Scientist: The target is the quinol monooxygenase YgiN. The site is a mostly helical surface, with a hydrophobic patch bordered by charged residues, and the binder is a 75-residue minibinder.

Target sequence: MSEIIEWVLEMDVRDGQGDNVQPLLEEMVQAAEADEPRTLHCEFYMSDDRRTCTVLERYADNAAVMAHFAQFGGRFADRFTELFMPVRLTVYGPATAAVMSVLAGYGGVRLDRVAGFHR

Starting binder: MSELEILALVVAEFKEIMAEHEKNGLTEEVLEEIEEEKEKLKERIQKSDEYDDDAKEKLKGILALAFSLYKFKYR

Structure prediction before any mutation:
């Protein structure tokens, strides 16, 4: 059974914040890559007009999610919320009620995997 | 107590703090009071004998995240 947790967070860039986006995203990616070995995938994508940003994240399990919450919350969350307005959060896999209660502020919904595989 | 159980408790205390202050409307003064309550909870975590230093730092980070996400609702 897969323990993998993934999510897709879609966001709008707040007015006037466009120049602040790239530096923050680079810091976050660098921190996760350096300090979160069980965060398996963290990729940010911008629309052509630079008004929207989507992040795809993948974690080995719920403990890996907890480690990310601790680092992101302690270092980046306030700056992140100044740059972005969340639009939709979809969570995939066996995220616990505790994980989902943190993500509920974004209105996150969780979906079960009913078929598939990871490499 | 597992880290996930600790997370649930921190989030529950945070939600209780927010619900109490939402009754009064979310003025600038109320938002300042909410920030003060966050700092008090952070201090309680830091002074607790129940957690080692690593767990304390994780709890404080998760608390900061929960407050940051909730503030989106009112910006």
């Amino acid at each position: 059974m897969s323990e993998i947790i993934e999510w897709v967070l879609e966001m709008d860039v707040r007015d006037g914040q466009g120049d602040n986006v790239q530096p923050l995203l680079e810091e976050m990616v660098q921190a996760a890559e350096a300090d979160e070995p069980r965060t398996l995938h963290c990729e940010f994508y911008m629309s052509d007009d630079r008004r929207t940003c989507t992040v795809l994240e993948r974690y080995a399990d719920n403990a890996a999610v907890m480690a990310h919450f601790a680092q992101f919350g302690g270092r980046f969350a306030d700056r992140f919320t100044e740059l972005f307005m969340p639009v939709r959060l979809t969570v995939y896999g066996p995220a616990t009620a505790a994980v989902m209660s943190v993500l509920a502020g974004y209105g996150g919904v969780r979906l079960d995997r009913v078929a598939g595989f990871h490499r | 107590m597992s880290e996930l159980e600790i997370l649930a408790l921190v989030v529950a205390e945070f939600k209780e703090i927010m619900a109490e202050h939402e009754k009064n409307g979310l003025t600038e003064e109320v938002l300042e009071e909410i920030e003060e309550e966050k700092e008090k909870l952070k201090e309680r975590i830091q002074k607790s004998d129940e957690y080692d230093d690593d767990a304390k730092e994780k709890l404080k980070g998760i608390l900061a995240l929960a407050f940051s996400l909730y503030k989106f609702k009112y910006r």

How do the two meet?

Colleague: The structures are computed rather than measured, so every effect on binding is a prediction too. From the binder's first helix, Leu4 and Leu7 rest on target Met66. From its third, Ile62, Leu65 and Leu69 cover a patch that includes target Phe69 and Val102, while Ser68 and Lys71 engage target Asp78. Both chains have a Phe72; the binder's lies against target Pro86 and Tyr106.

Scientist: Each step is compared with the baseline, the best design so far. What does the binder mutation L69F do?

Colleague: It ranks about the same, so leucine stays. Leu69 touches target Val102 and Tyr106, and phenylalanine also reaches target Leu103. Either hydrophobic side chain seems to suit this patch.

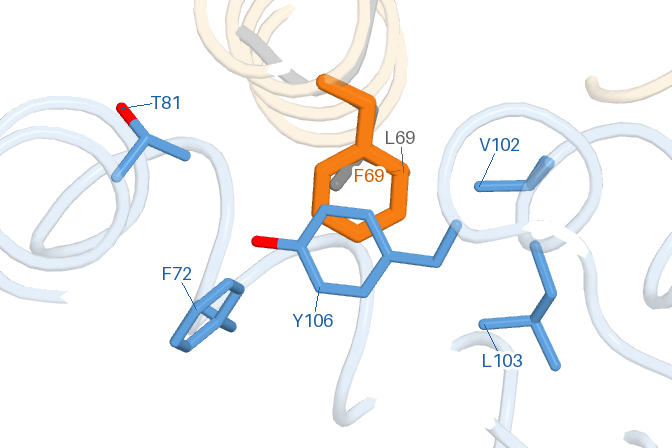
L69F near target Val102, Leu103 and Tyr106, with the old side chain gray, the new one orange and target residues blue. In every panel, a dashed line is a polar contact in that particular model; some don't hold up in repeat predictions, and the text doesn't count them.

Scientist: And the combination N24G/L69F/F72W?

Colleague: It comes out level in the prediction and is set aside. Binder loop position 24 has no lasting target contact either way, and Phe69 of the binder now touches only target Leu103. Trp72 leaves target Arg14 and Tyr106 but reaches target Leu9, Met11, Phe80 and Phe84, hydrogen bonding to the Phe84 backbone. Gains and losses may cancel.

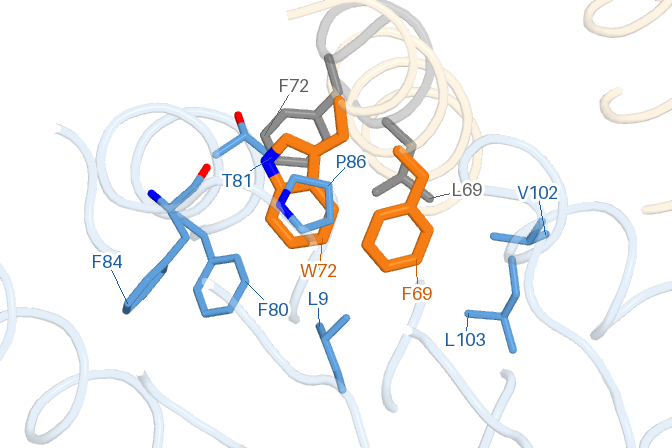
F72W and L69F with target Leu9, Phe80, Phe84, Pro86 and Leu103.

Scientist: What about I62L?

Colleague: The ranking hardly moves, and Ile62 remains. Both isomers sit against target Met66, Phe69 and Ala70, which suggests this nonpolar surface accepts either branching pattern.

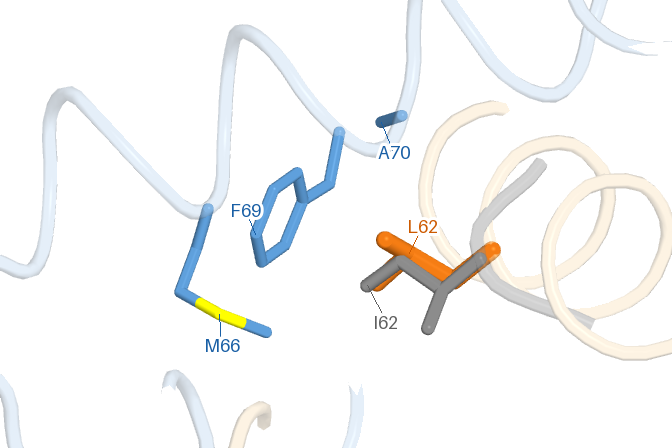
I62L beside target Met66, Phe69 and Ala70.

Scientist: How does R75W fare, at the binder's C-terminus?

Colleague: It is a comparable predicted binder and isn't kept. Arg75 touches target Glu82 but lies near the positive charge of target Arg14. Tryptophan removes that likely repulsion and leans on Arg14, while giving up Glu82.

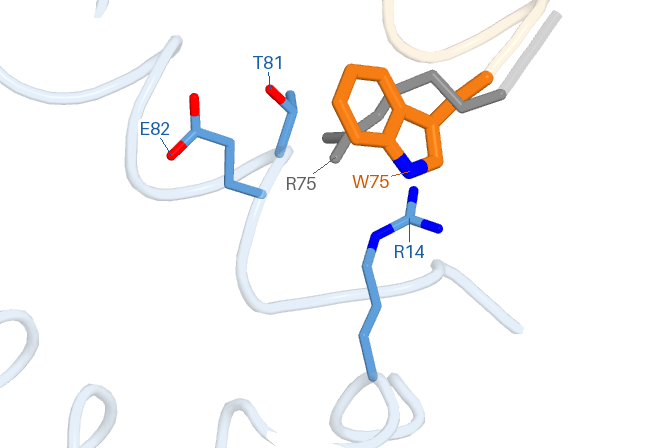
R75W with target Arg14, Thr81 and Glu82.

Scientist: What happens with A64G, in the third helix?

Colleague: It ranks alongside the baseline, so alanine stays. Ala64 only grazes target Gly73, and glycine has no persistent contact, so there is probably little to lose. Elsewhere, binder Val11 picks up target Val102.

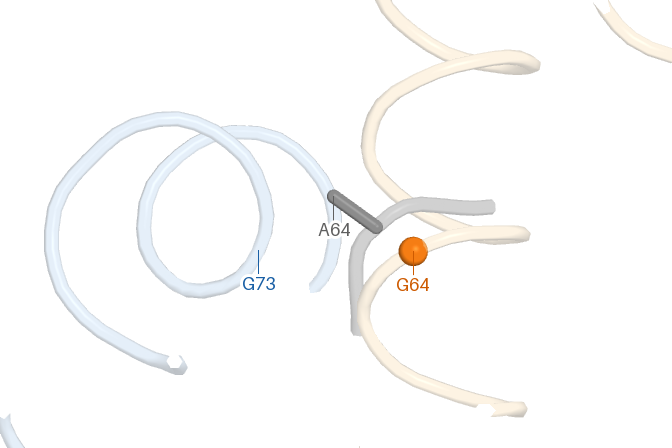
A64G opposite target Gly73.

Scientist: And F72Y?

Colleague: This is expected to be a stronger binder, and it becomes the baseline. The ring still lies on target Pro86 and Tyr106, exchanges target Thr81 for Met85, and the contact with target Arg14 becomes a backbone hydrogen bond. Binder Arg75 also gains a salt bridge to target Glu82. These polar interactions at the site's charged edge may contribute.

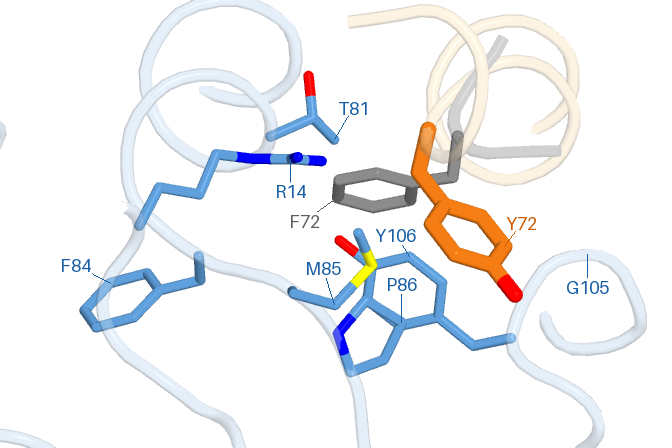
F72Y among target Arg14, Thr81, Met85, Pro86 and Tyr106.

Scientist: From there, what does L65M/Y72D/R75N do?

Colleague: Predicted binding is about unchanged, so the baseline holds. Met65 keeps leucine's contacts and adds target Gly73. Asp72 leaves target Met85 and Pro86 but forms a salt bridge with target Arg14, while Asn75 loses the bridge to target Glu82. One charge pair may offset the other, though the three mutations can't be separated.

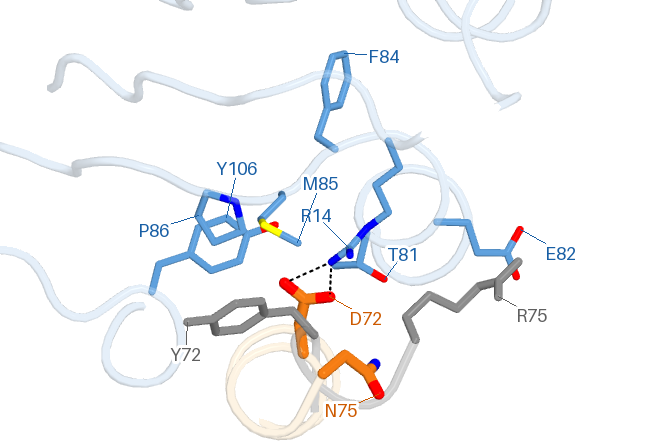
Y72D and R75N with target Arg14, Glu82, Met85, Pro86 and Tyr106.

Scientist: What about V11W, in the first helix?

Colleague: It ranks much the same and is dropped. Val11 rests on target Ser101, which the far larger tryptophan only brushes. Binder Lys71 gains a salt bridge to target Asp78, but Tyr72 loses target Arg14 and Tyr106. The bulk seems to shift contacts without benefit.

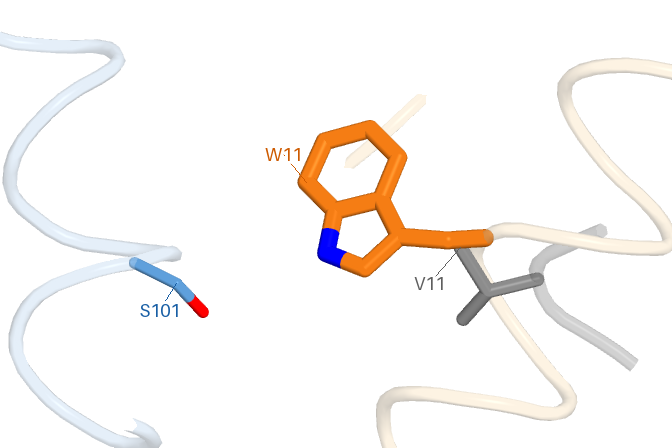
V11W near target Ser101, with the old binder laid onto the new pose.

Scientist: How does L65V do?

Colleague: It is a poorer predicted binder, so Leu65 stays. Both side chains touch target Phe69, Phe72 and Val102, yet binder Tyr72 loses target Arg14 and Tyr106, and Arg75 packs less against target Glu82. V11W has those same losses without a penalty, so they aren't a full explanation. Valine's branching next to the backbone may suit this helix poorly.

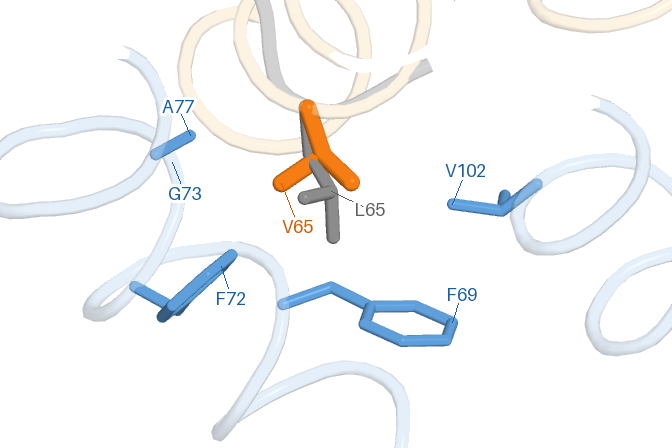
L65V facing target Phe69, Phe72, Gly73, Ala77 and Val102.

Scientist: And V11M?

Colleague: The prediction puts it level, and valine is retained. Flexible methionine keeps target Ser101 and extends to target Val102. Meanwhile, binder Tyr72 loses its hydrogen bond and Arg75 its salt bridge, perhaps offsetting the extra packing.

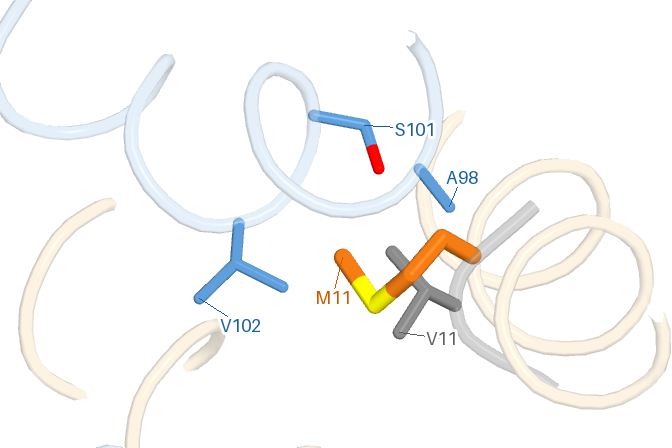
V11M with target Ala98, Ser101 and Val102.

Scientist: What does L7Q do?

Colleague: It comes out far ahead in the prediction and is the new baseline. Leucine and glutamine both lie against target Met66, and binder Ala66 gains a contact with target Val102. That hardly explains so large an effect. Possibly glutamine suits a partly exposed position, packing with its methylenes while its amide faces water.

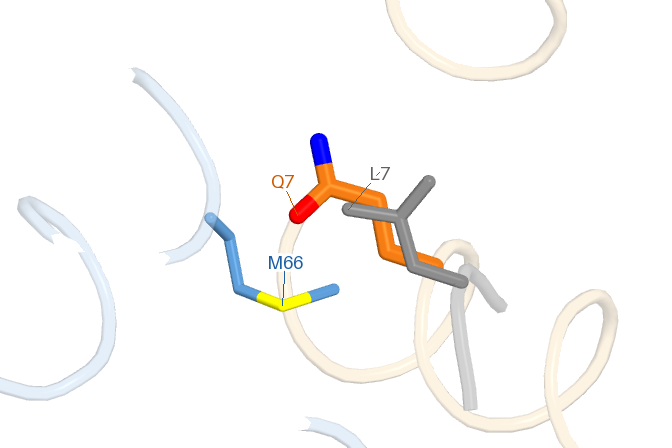
L7Q beside target Met66.

Scientist: How about L65A/S68A/Y72L?

Colleague: It ranks better, and all three mutations enter the baseline. Ala65 only skims target Phe69, Phe72 and Val102, where leucine sits firmly. Ala68 keeps target Ala77 but lacks serine's hydrogen bond to target Asp78. Leu72 holds target Pro86 and Tyr106, adds Thr81, and releases Arg14 and Met85. Binder Ala64 now settles on target Gly73, so smaller side chains may let the helix sit closer. No single mutation can take the credit.

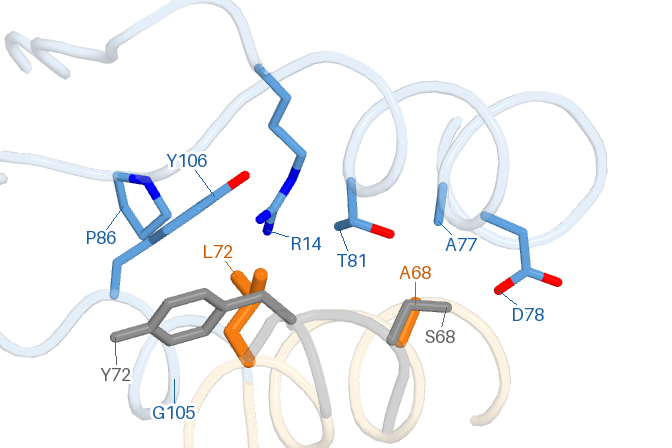
Y72L and S68A with target Arg14, Ala77, Asp78, Thr81, Pro86 and Tyr106.

Scientist: What happens with A68N?

Colleague: It is expected to bind about as well, so Ala68 remains. Asparagine keeps target Ala77 and hydrogen bonds to target Asp78, but binder Lys71 loses its salt bridge there. The two may compete for that carboxylate.

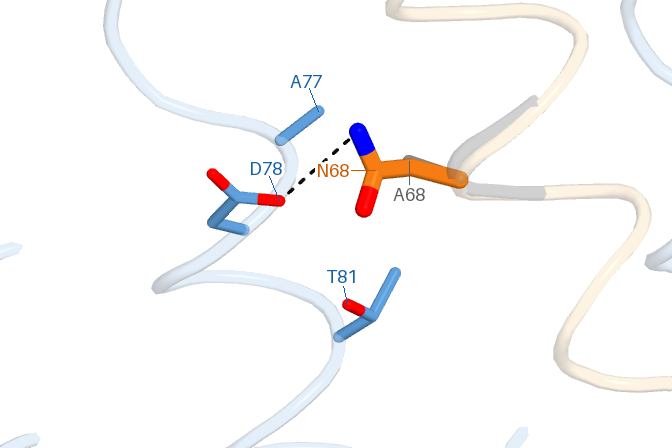
A68N near target Ala77, Asp78 and Thr81.

Scientist: And L4F/V11I/K15L, all in the first helix?

Colleague: That set ranks about even and isn't carried forward. Phe4 keeps target Asn62 and Met66 while trading Ala63 for Thr96. Ile11 keeps target Val102 and trades Ala98 for Met66. Leu15 rests on target Ser101, which lysine scarcely reaches. Together, the more hydrophobic side chains bring no evident advantage.

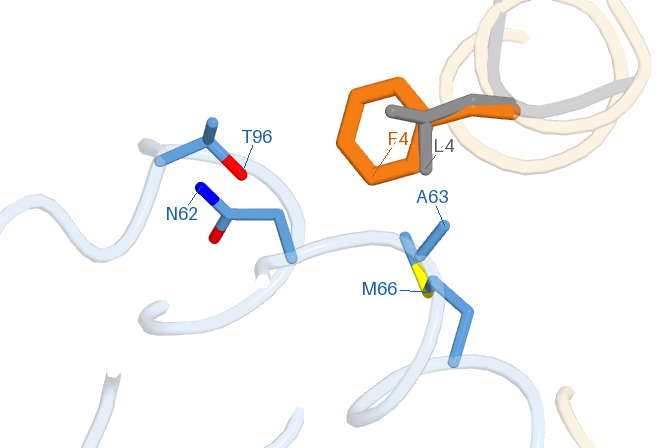
L4F with target Asn62, Ala63, Met66 and Thr96.

Scientist: What about I62V?

Colleague: It is a similar predicted binder, and isoleucine stays. Although a carbon smaller, valine still reaches target Met66, Phe69 and Ala70. As with I62L, the exact aliphatic shape seems unimportant.

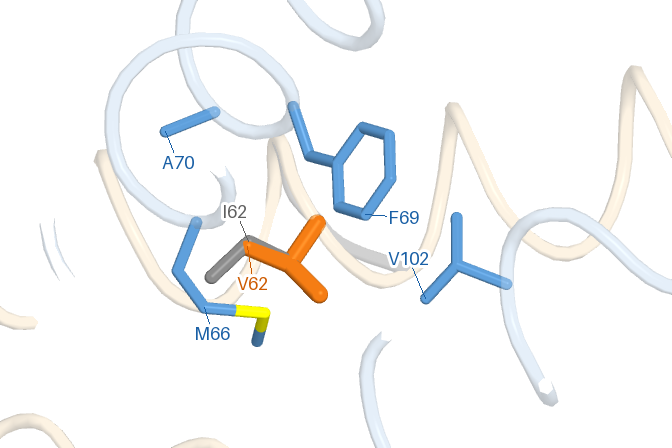
I62V with target Met66, Phe69, Ala70 and Val102.

Scientist: How does G61V fare?

Colleague: It is expected to be a far weaker binder, so glycine is kept. In the third helix, Gly61 lightly meets target Phe69, Ala70, Gly73 and Gly74. Valine presses on Ala70 and Gly74, and binder Lys58 loses its contact with Ala70. The helices probably approach too closely here to fit a branched side chain.

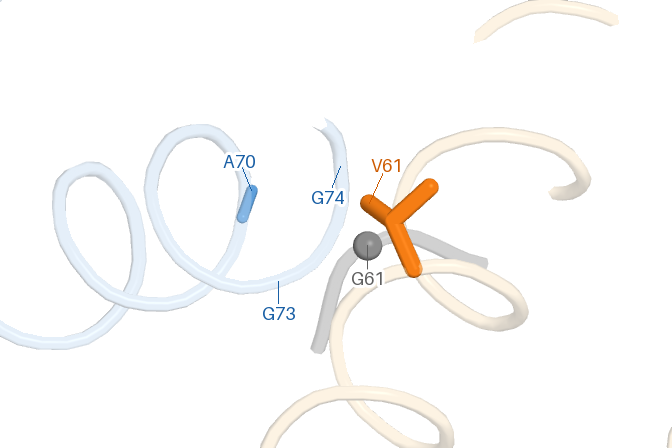
G61V opposite target Ala70, Gly73 and Gly74.

Scientist: And A66S?

Colleague: There is no real change in rank, and Ala66 stays. Both small side chains touch target Val102, and the added hydroxyl finds no hydrogen-bond partner on the target.

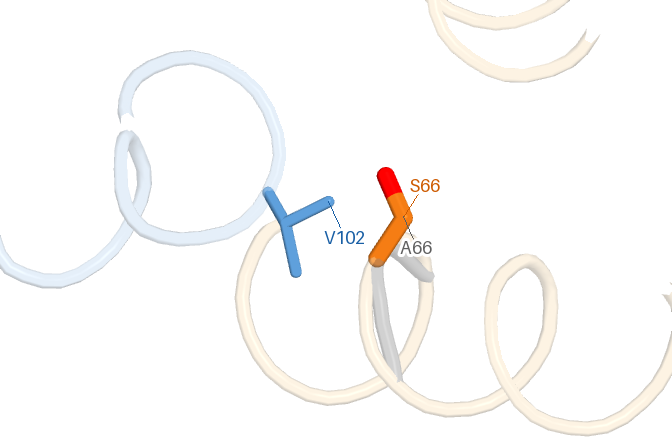
A66S beside target Val102.

Scientist: What does A55Q do?

Colleague: It roughly ties in the prediction, leaving the baseline as it is. Neither alanine nor glutamine at this third-helix position makes sustained contact with the target, which probably explains the tie.

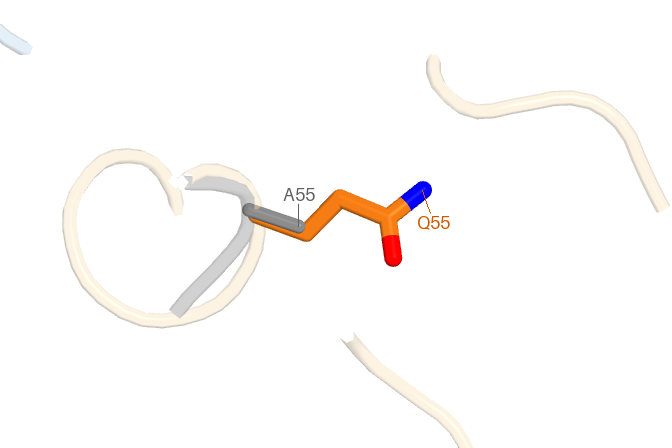
A55Q, with no target residue close enough to be drawn.

Scientist: Which design is best overall?

Colleague: The one carrying L7Q/L65A/S68A/F72L relative to the start. It ranks far better than the starting binder, and its interface is predicted with confidence.

Its sequence: MSELEIQALVVAEFKEIMAEHEKNGLTEEVLEEIEEEKEKLKERIQKSDEYDDDAKEKLKGILAAAFALYKLKYR

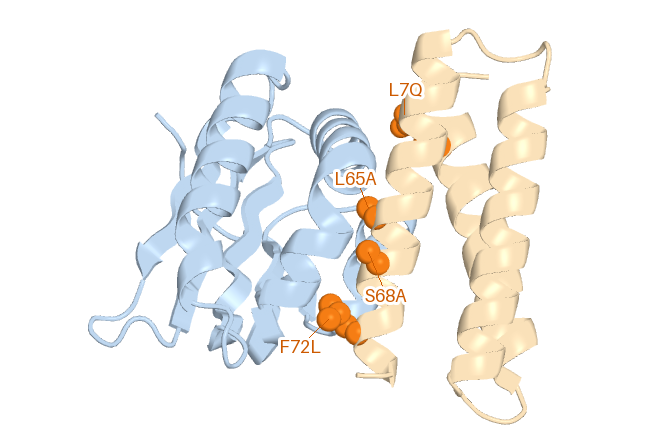
The final complex, with the target pale blue, the binder pale orange and side chains that differ from the start as orange spheres.

Scientist: So what does this target want from a binder?

Colleague: The predictions favor a helix with small residues facing target Gly73, Gly74 and Ala77. That means binder Gly61, with alanines at 64, 65 and 68, though Ala65 and Ala68 are supported only together with Leu72. Hydrophobic side chains flank them: an aliphatic one at 62 for target Met66, Phe69 and Ala70, Leu69 for target Val102, Leu103 and Tyr106, and Leu72 for target Thr81, Pro86 and Tyr106. Binder Lys71 pairs with target Asp78.

On the first helix, they strongly favor glutamine over leucine at 7, beside target Met66, while Leu4 and Val11 suffice for packing. They argue against valine at binder position 65 and especially at 61, and they give no reason to add bulk at 4, 11, 69 or 75 merely to touch more of the target.